# A minibinder interface with a Flavobacteriales sigma factor

The target is an RNA polymerase sigma factor from Flavobacteriales, or possibly one domain of it. Sigma factors direct bacterial RNA polymerase to promoters.

Target sequence: MEEKTKNKKQQFTAWVNDFTDDLMSWAYHKTSSKETAEDLVQETFLSAYNAFDNFKNESAPKTWLFSILNHKIIDFYRKKSKSLSIADNKQEDEANNRVNDLFDEKDNWKNPKEHSFEVEEHLLDNADFNSTLEKCMENLPEKWRMAIHSKYLTDVTVDEICKQLEVSIANYWQIIHRAKLHLKNCIDKNWK

Starting binder, 64 residues: MSLKFFSKEQIDFLYKYDPSALIIIIVLVIISLGGGDDDEEEDKKLMKKYYKIFKKKLKKKEKQ

The site is largely helical. The binder's second helix lies along a nonpolar surface that includes target Leu133, Met137, Tyr152 and Ile187. Its first helix sits near target Trp26 and Phe66, and its third reaches target Leu124 and Asp125. Nothing here has been assayed: all structures and effects on binding are model predictions.

## The loop after the second helix

The first variant changes binder serine 32 to leucine, where the serine only grazes target Ser116 and Phe117. The prediction is unfavorable. Leu32 reaches target Val119, but binder Ile53 loses target Leu124 and binder Asp43 stops packing on target Tyr152, so the added bulk may unsettle the third helix.

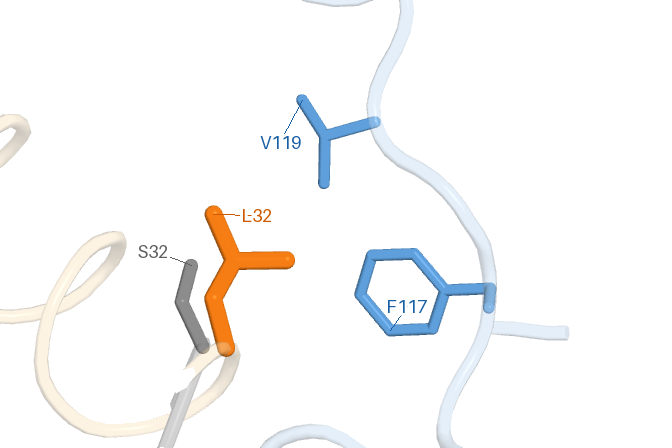
Serine 32 to leucine beside target Phe117 and Val119, with the old side chain gray, the new one orange and target residues blue. Throughout, dashed lines are the polar contacts of just the one model drawn; the text follows the consensus of the predictions, so the two can differ.

The next variant changes glycine 34 to alanine and glycine 35 to isoleucine, both in slight contact with target Trp109 and Lys184. The pair appears to compromise predicted binding. No reliable pose emerges. The loop may need glycine's flexibility, although neither swap can be blamed alone.

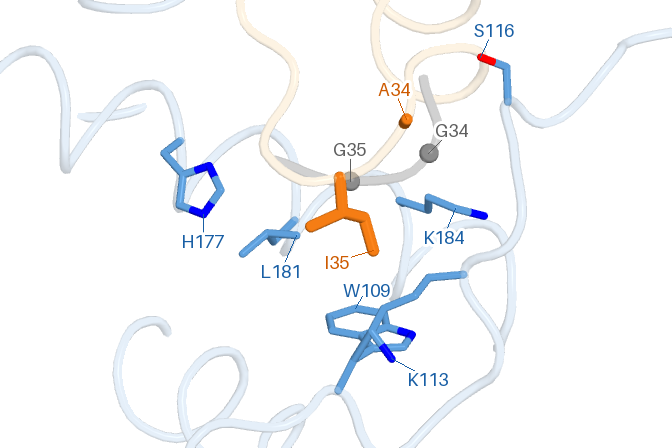
Glycine 34 to alanine and glycine 35 to isoleucine near target Trp109, Leu181 and Lys184.

## The third helix

Binder lysine 57, which packs on target Glu121 and forms a salt bridge with Asp125, changes to arginine. The modelled complex is essentially no different in strength. Arginine gives up Glu121 but keeps the bridge, consistent with its retained positive charge.

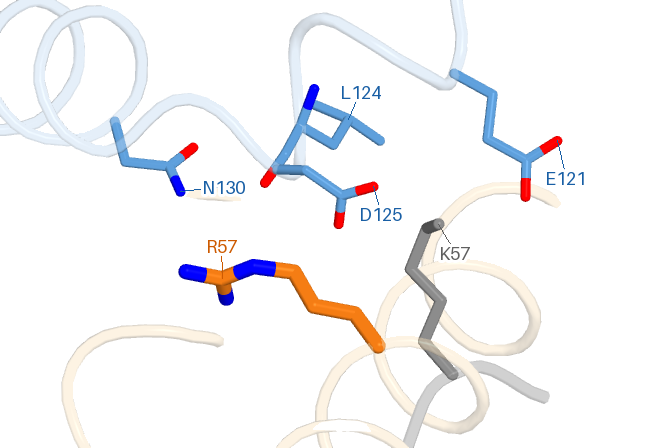
Lysine 57 to arginine near target Glu121 and Asp125.

Binder phenylalanine 54, resting on target Leu124, changes to tyrosine. With this swap in place, the binder is predicted to bind better, and the variant becomes the current lead. Tyr54 itself only brushes Leu124, so local contacts do not explain the gain. Farther away, the first helix trades contacts with target Ser25 and His29 for hydrogen bonds from binder Lys8 to the target Glu58 backbone and from binder Asp12 to target Thr63.

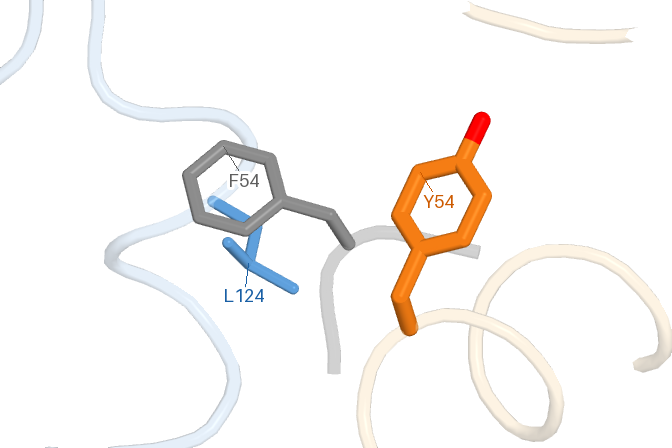
Phenylalanine 54 to tyrosine beside target Leu124.

## The first helix and the flanks

Binder lysine 8, which makes that backbone bond and packs on target Ser59, changes to glutamate. The prediction is strongly unfavorable. Glu8 touches target Ser59 and Ala60 but loses the bond, and binder Tyr15 loses target Thr63 and Asn70. A carboxylate cannot donate a hydrogen bond to a backbone carbonyl, and nearby Glu58 probably repels it.

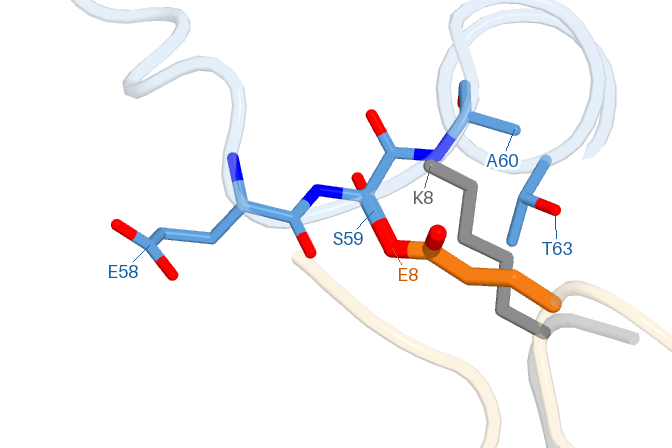
Lysine 8 to glutamate near target Glu58, Ser59 and Ala60, with the old binder laid onto the new pose.

Another variant combines isoleucine 11 to leucine with leucine 58 to tyrosine. The isoleucine grazes target Thr63, while the leucine has no stable target contact. Together the swaps appear to boost predicted binding, and both enter the current lead. Neither new residue gains a contact, but binder Asp12 adds a hydrogen bond to the target Ala60 backbone. Leucine's greater helix propensity might help seat the first helix, though the swaps' effects cannot be separated.

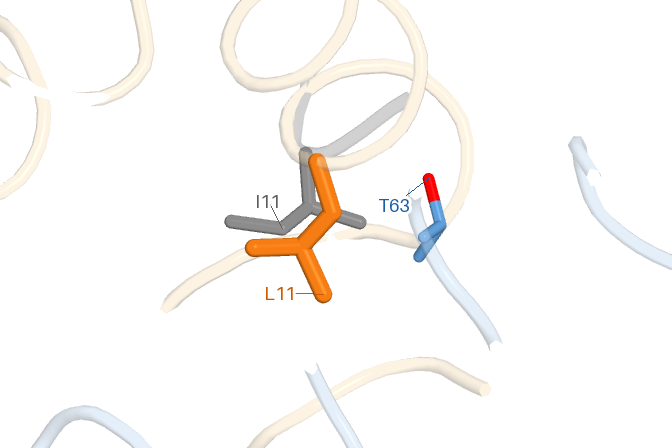
Isoleucine 11 to leucine beside target Thr63.

Binder leucine 33, at the margin of target Lys180, changes to tyrosine. The computed complex is about as tight as before. The ring packs on target Lys113, a peripheral contact that seems to add little.

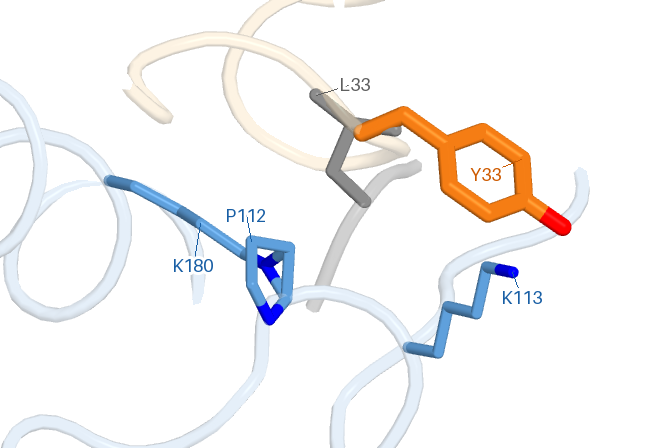
Leucine 33 to tyrosine near target Lys113 and Lys180.

## The nonpolar face of the second helix

Binder isoleucine 31 packs on target Phe117, Leu183, Lys184 and Ile187, and changes here to lysine. With lysine in place, the binder is expected to bind far worse. The model cannot settle on a pose, probably because the swap puts a charge into a nonpolar pocket beside another lysine.

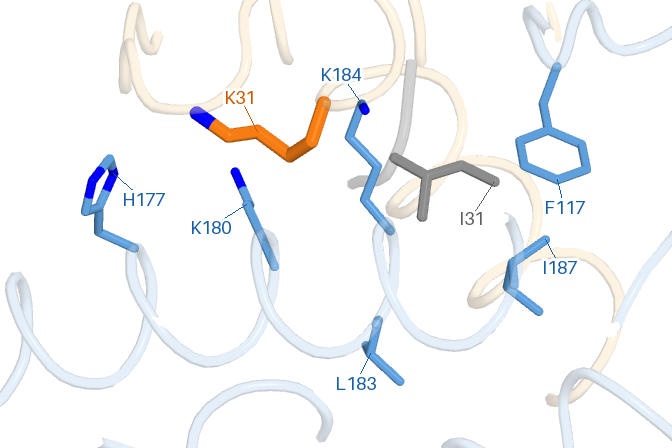
Isoleucine 31 to lysine among target Phe117, Leu183, Lys184 and Ile187.

Isoleucine 26 to tyrosine is paired with glycine 34 to glutamine. The isoleucine packs on target Tyr152 and Leu153, and the glycine skims target Lys184. The predicted effect is very unfavorable. Tyr26 adds packing on target Ile148 and a hydrogen bond to His149, while Gln34 finds no lasting partner and binder Leu22 loses target Trp26. The ring may crowd the interface, or the loop may again suffer without its glycine.

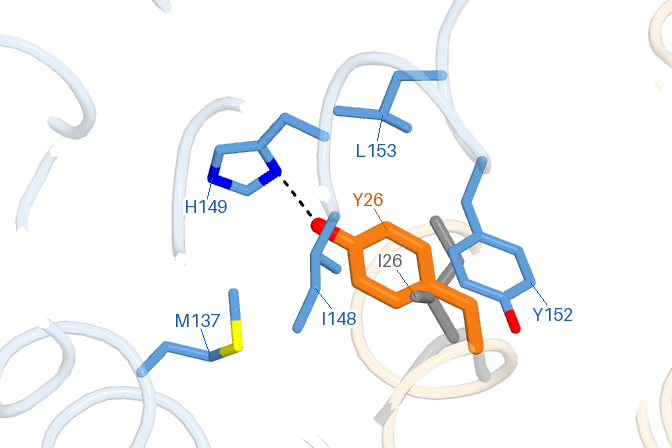
Isoleucine 26 to tyrosine near target Ile148, His149, Tyr152 and Leu153.

## The amino-terminal segment and its neighbours

Methionine 1 to leucine accompanies lysine 8 to arginine. The methionine lies on target Ser59 and Trp64, and the lysine bonds to the target Glu58 backbone. The pair appears neutral for predicted binding. Both new residues keep these contacts, suggesting that either positive hydrogen-bond donor suits binder position 8.

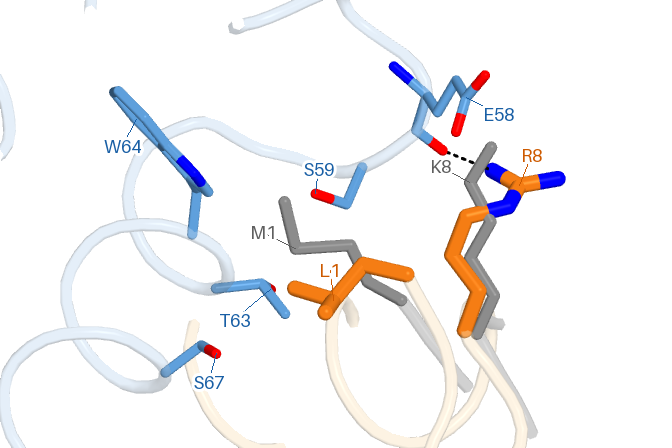
Methionine 1 to leucine and lysine 8 to arginine near target Glu58, Ser59 and Trp64.

Binder tyrosine 15 changes to leucine. Its side chain packs on target Thr63 and Phe66 and bonds to Asn70, while its backbone bonds to target Lys62. Once leucine is introduced, the modelled affinity is much the same. The packing and backbone bond survive, so the lost bond to Asn70 seems dispensable.

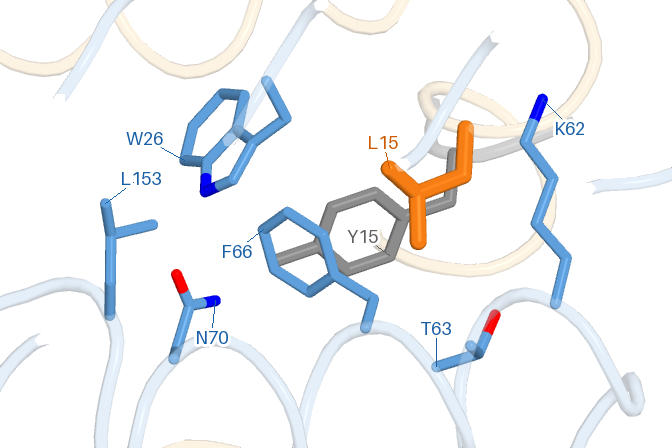
Tyrosine 15 to leucine near target Lys62, Thr63, Phe66 and Asn70.

Aspartate 12 to threonine comes with tyrosine 50 to tryptophan. The aspartate hydrogen-bonds to target Thr63 and the Ala60 backbone, whereas the tyrosine just reaches target Val119. With both swaps, the binder is predicted to bind much worse. Thr12 loses those bonds, while Trp50 packs on target Val119 and Leu124. Losing the polar anchor is a likely cause, but the larger ring could also contribute.

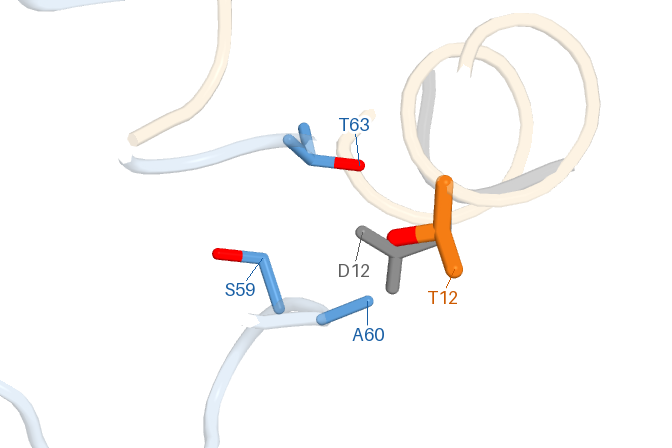
Aspartate 12 to threonine near target Ser59, Ala60 and Thr63.

## Across the central surface

The next variant changes phenylalanine 5 to leucine and isoleucine 30 to leucine. The phenylalanine packs on target Lys151 and Tyr152, and the isoleucine on target Ile148, Tyr152, Lys180 and Leu183. The prediction shows no appreciable effect. Each leucine keeps the same partners, suggesting some freedom of shape among nonpolar side chains.

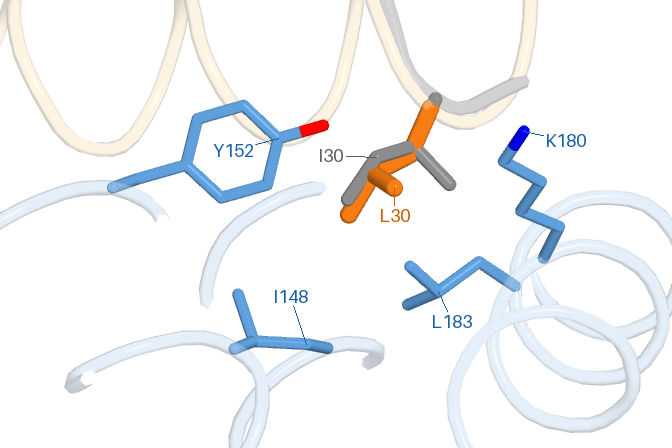
Isoleucine 30 to leucine among target Ile148, Tyr152, Lys180 and Leu183.

Leucine 11 to asparagine is combined with valine 27 to isoleucine. The leucine lightly touches target Thr63, and the valine packs on target Leu133 and Met137. The combination appears to compromise predicted binding severely. Ile27 keeps both partners, but Asn11 has no steady contact, and binder Met1 and Leu3 lose packing. Asparagine may destabilize the first helix, or isoleucine may overfill a snug site.

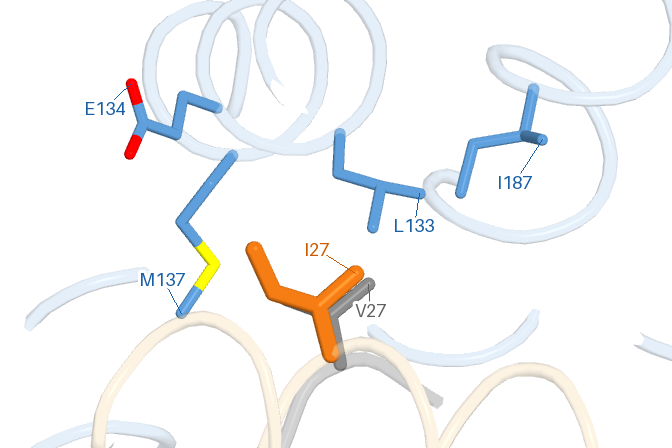
Valine 27 to isoleucine near target Leu133 and Met137.

Tyrosine 15 to methionine joins isoleucine 24 to valine. The tyrosine contacts target Lys62, Thr63, Phe66 and Asn70, and the isoleucine packs on target Asn130, Leu133 and Glu134. When both swaps are introduced, the modelled complex is weaker. Met15 loses Thr63 and Asn70, and Val24 retains only Asn130. Reduced packing at either position could be responsible.

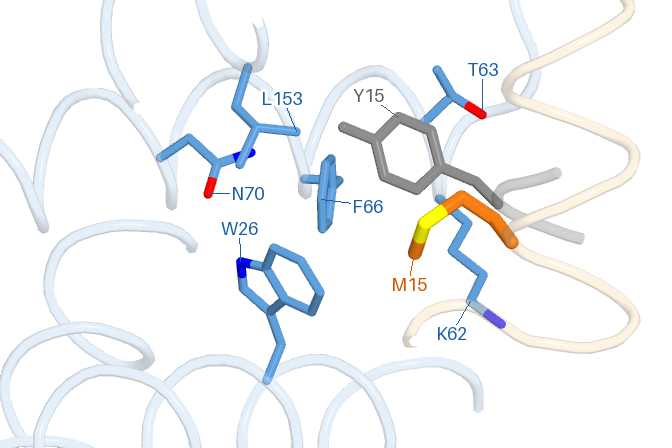
Tyrosine 15 to methionine near target Lys62, Thr63, Phe66 and Asn70.

Isoleucine 24 to tyrosine is paired with lysine 57 to isoleucine. Ile24 lies against target Asn130, Leu133 and Glu134, and Lys57 forms the salt bridge with target Asp125. With these swaps, the binder is expected to bind better, and the variant becomes the current lead. Tyr24 keeps the same partners, while Ile57 replaces the bridge with packing on target Leu124 and Asp125. Binder Ile23 and Val27 gain target Met137 and Leu183, respectively. The second helix may sit more snugly, though neither swap can take sole credit.

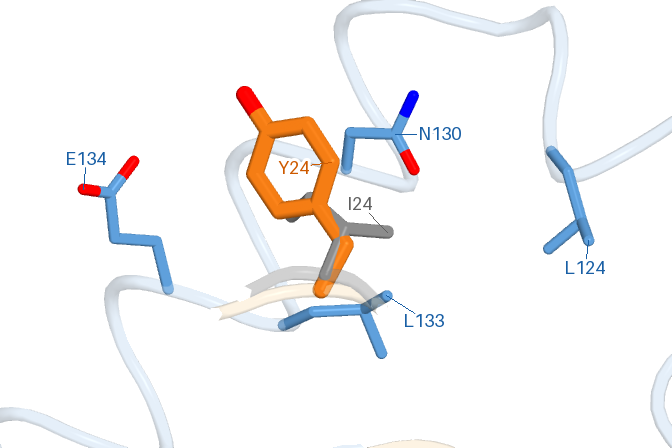
Isoleucine 24 to tyrosine near target Asn130, Leu133 and Glu134.

Binder isoleucine 31, enclosed by target Phe117, Leu183, Lys184 and Ile187, changes to leucine. The swap has no clear predicted effect. Leucine keeps all these partners, which, given the lysine result, suggests that nonpolar character matters more here than branching.

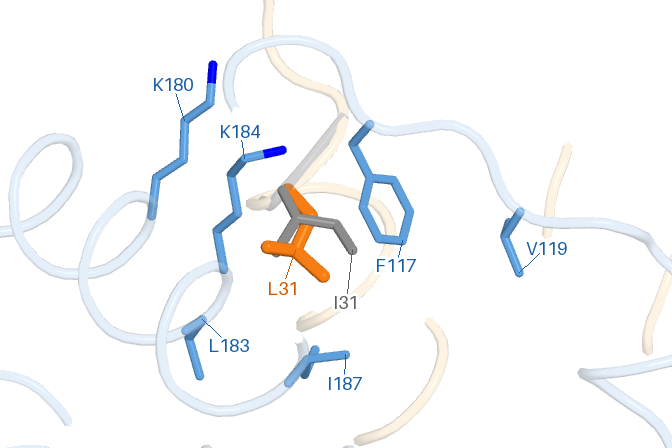
Isoleucine 31 to leucine among target Phe117, Leu183, Lys184 and Ile187.

## The interface as a whole

The best design carries Leu11, Tyr24, Tyr54, Ile57 and Tyr58. It is predicted to bind far better than the starting binder, with a confidently modelled interface. In this structure binder Tyr54 hydrogen-bonds to target Asn130, and binder Lys61 supplies the salt bridge to target Asp125.

Final sequence: MSLKFFSKEQLDFLYKYDPSALIYIIVLVIISLGGGDDDEEEDKKLMKKYYKIYKKIYKKKEKQ

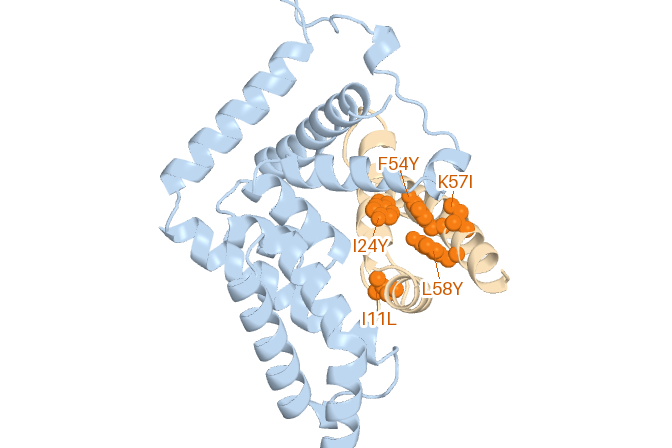
The whole final complex, with the target pale blue, the binder pale orange and side chains that differ from the start as orange spheres.

The predictions favor a nonpolar second helix, with binder positions 26, 27, 28, 30 and 31 covering the surface from target Phe117 and Leu133 to Tyr152 and Ile187. Isoleucine or leucine serves at 30 and 31. On the first helix, they favor lysine or arginine at 8 for the target Glu58 backbone, aspartate at 12 for target Ala60 and Thr63, and tyrosine or leucine at 15 for target Phe66. Tyrosine is preferred at binder position 54, while Leu11 with Tyr58, and Tyr24 with Ile57, are supported only as pairs.

The clearest things to avoid in the binder are lysine at 31, glutamate at 8 and leucine at 32. Paired swaps also counsel caution about replacing Gly34, Gly35 or Asp12, enlarging 26 or 27, shrinking 24, or making 11 polar.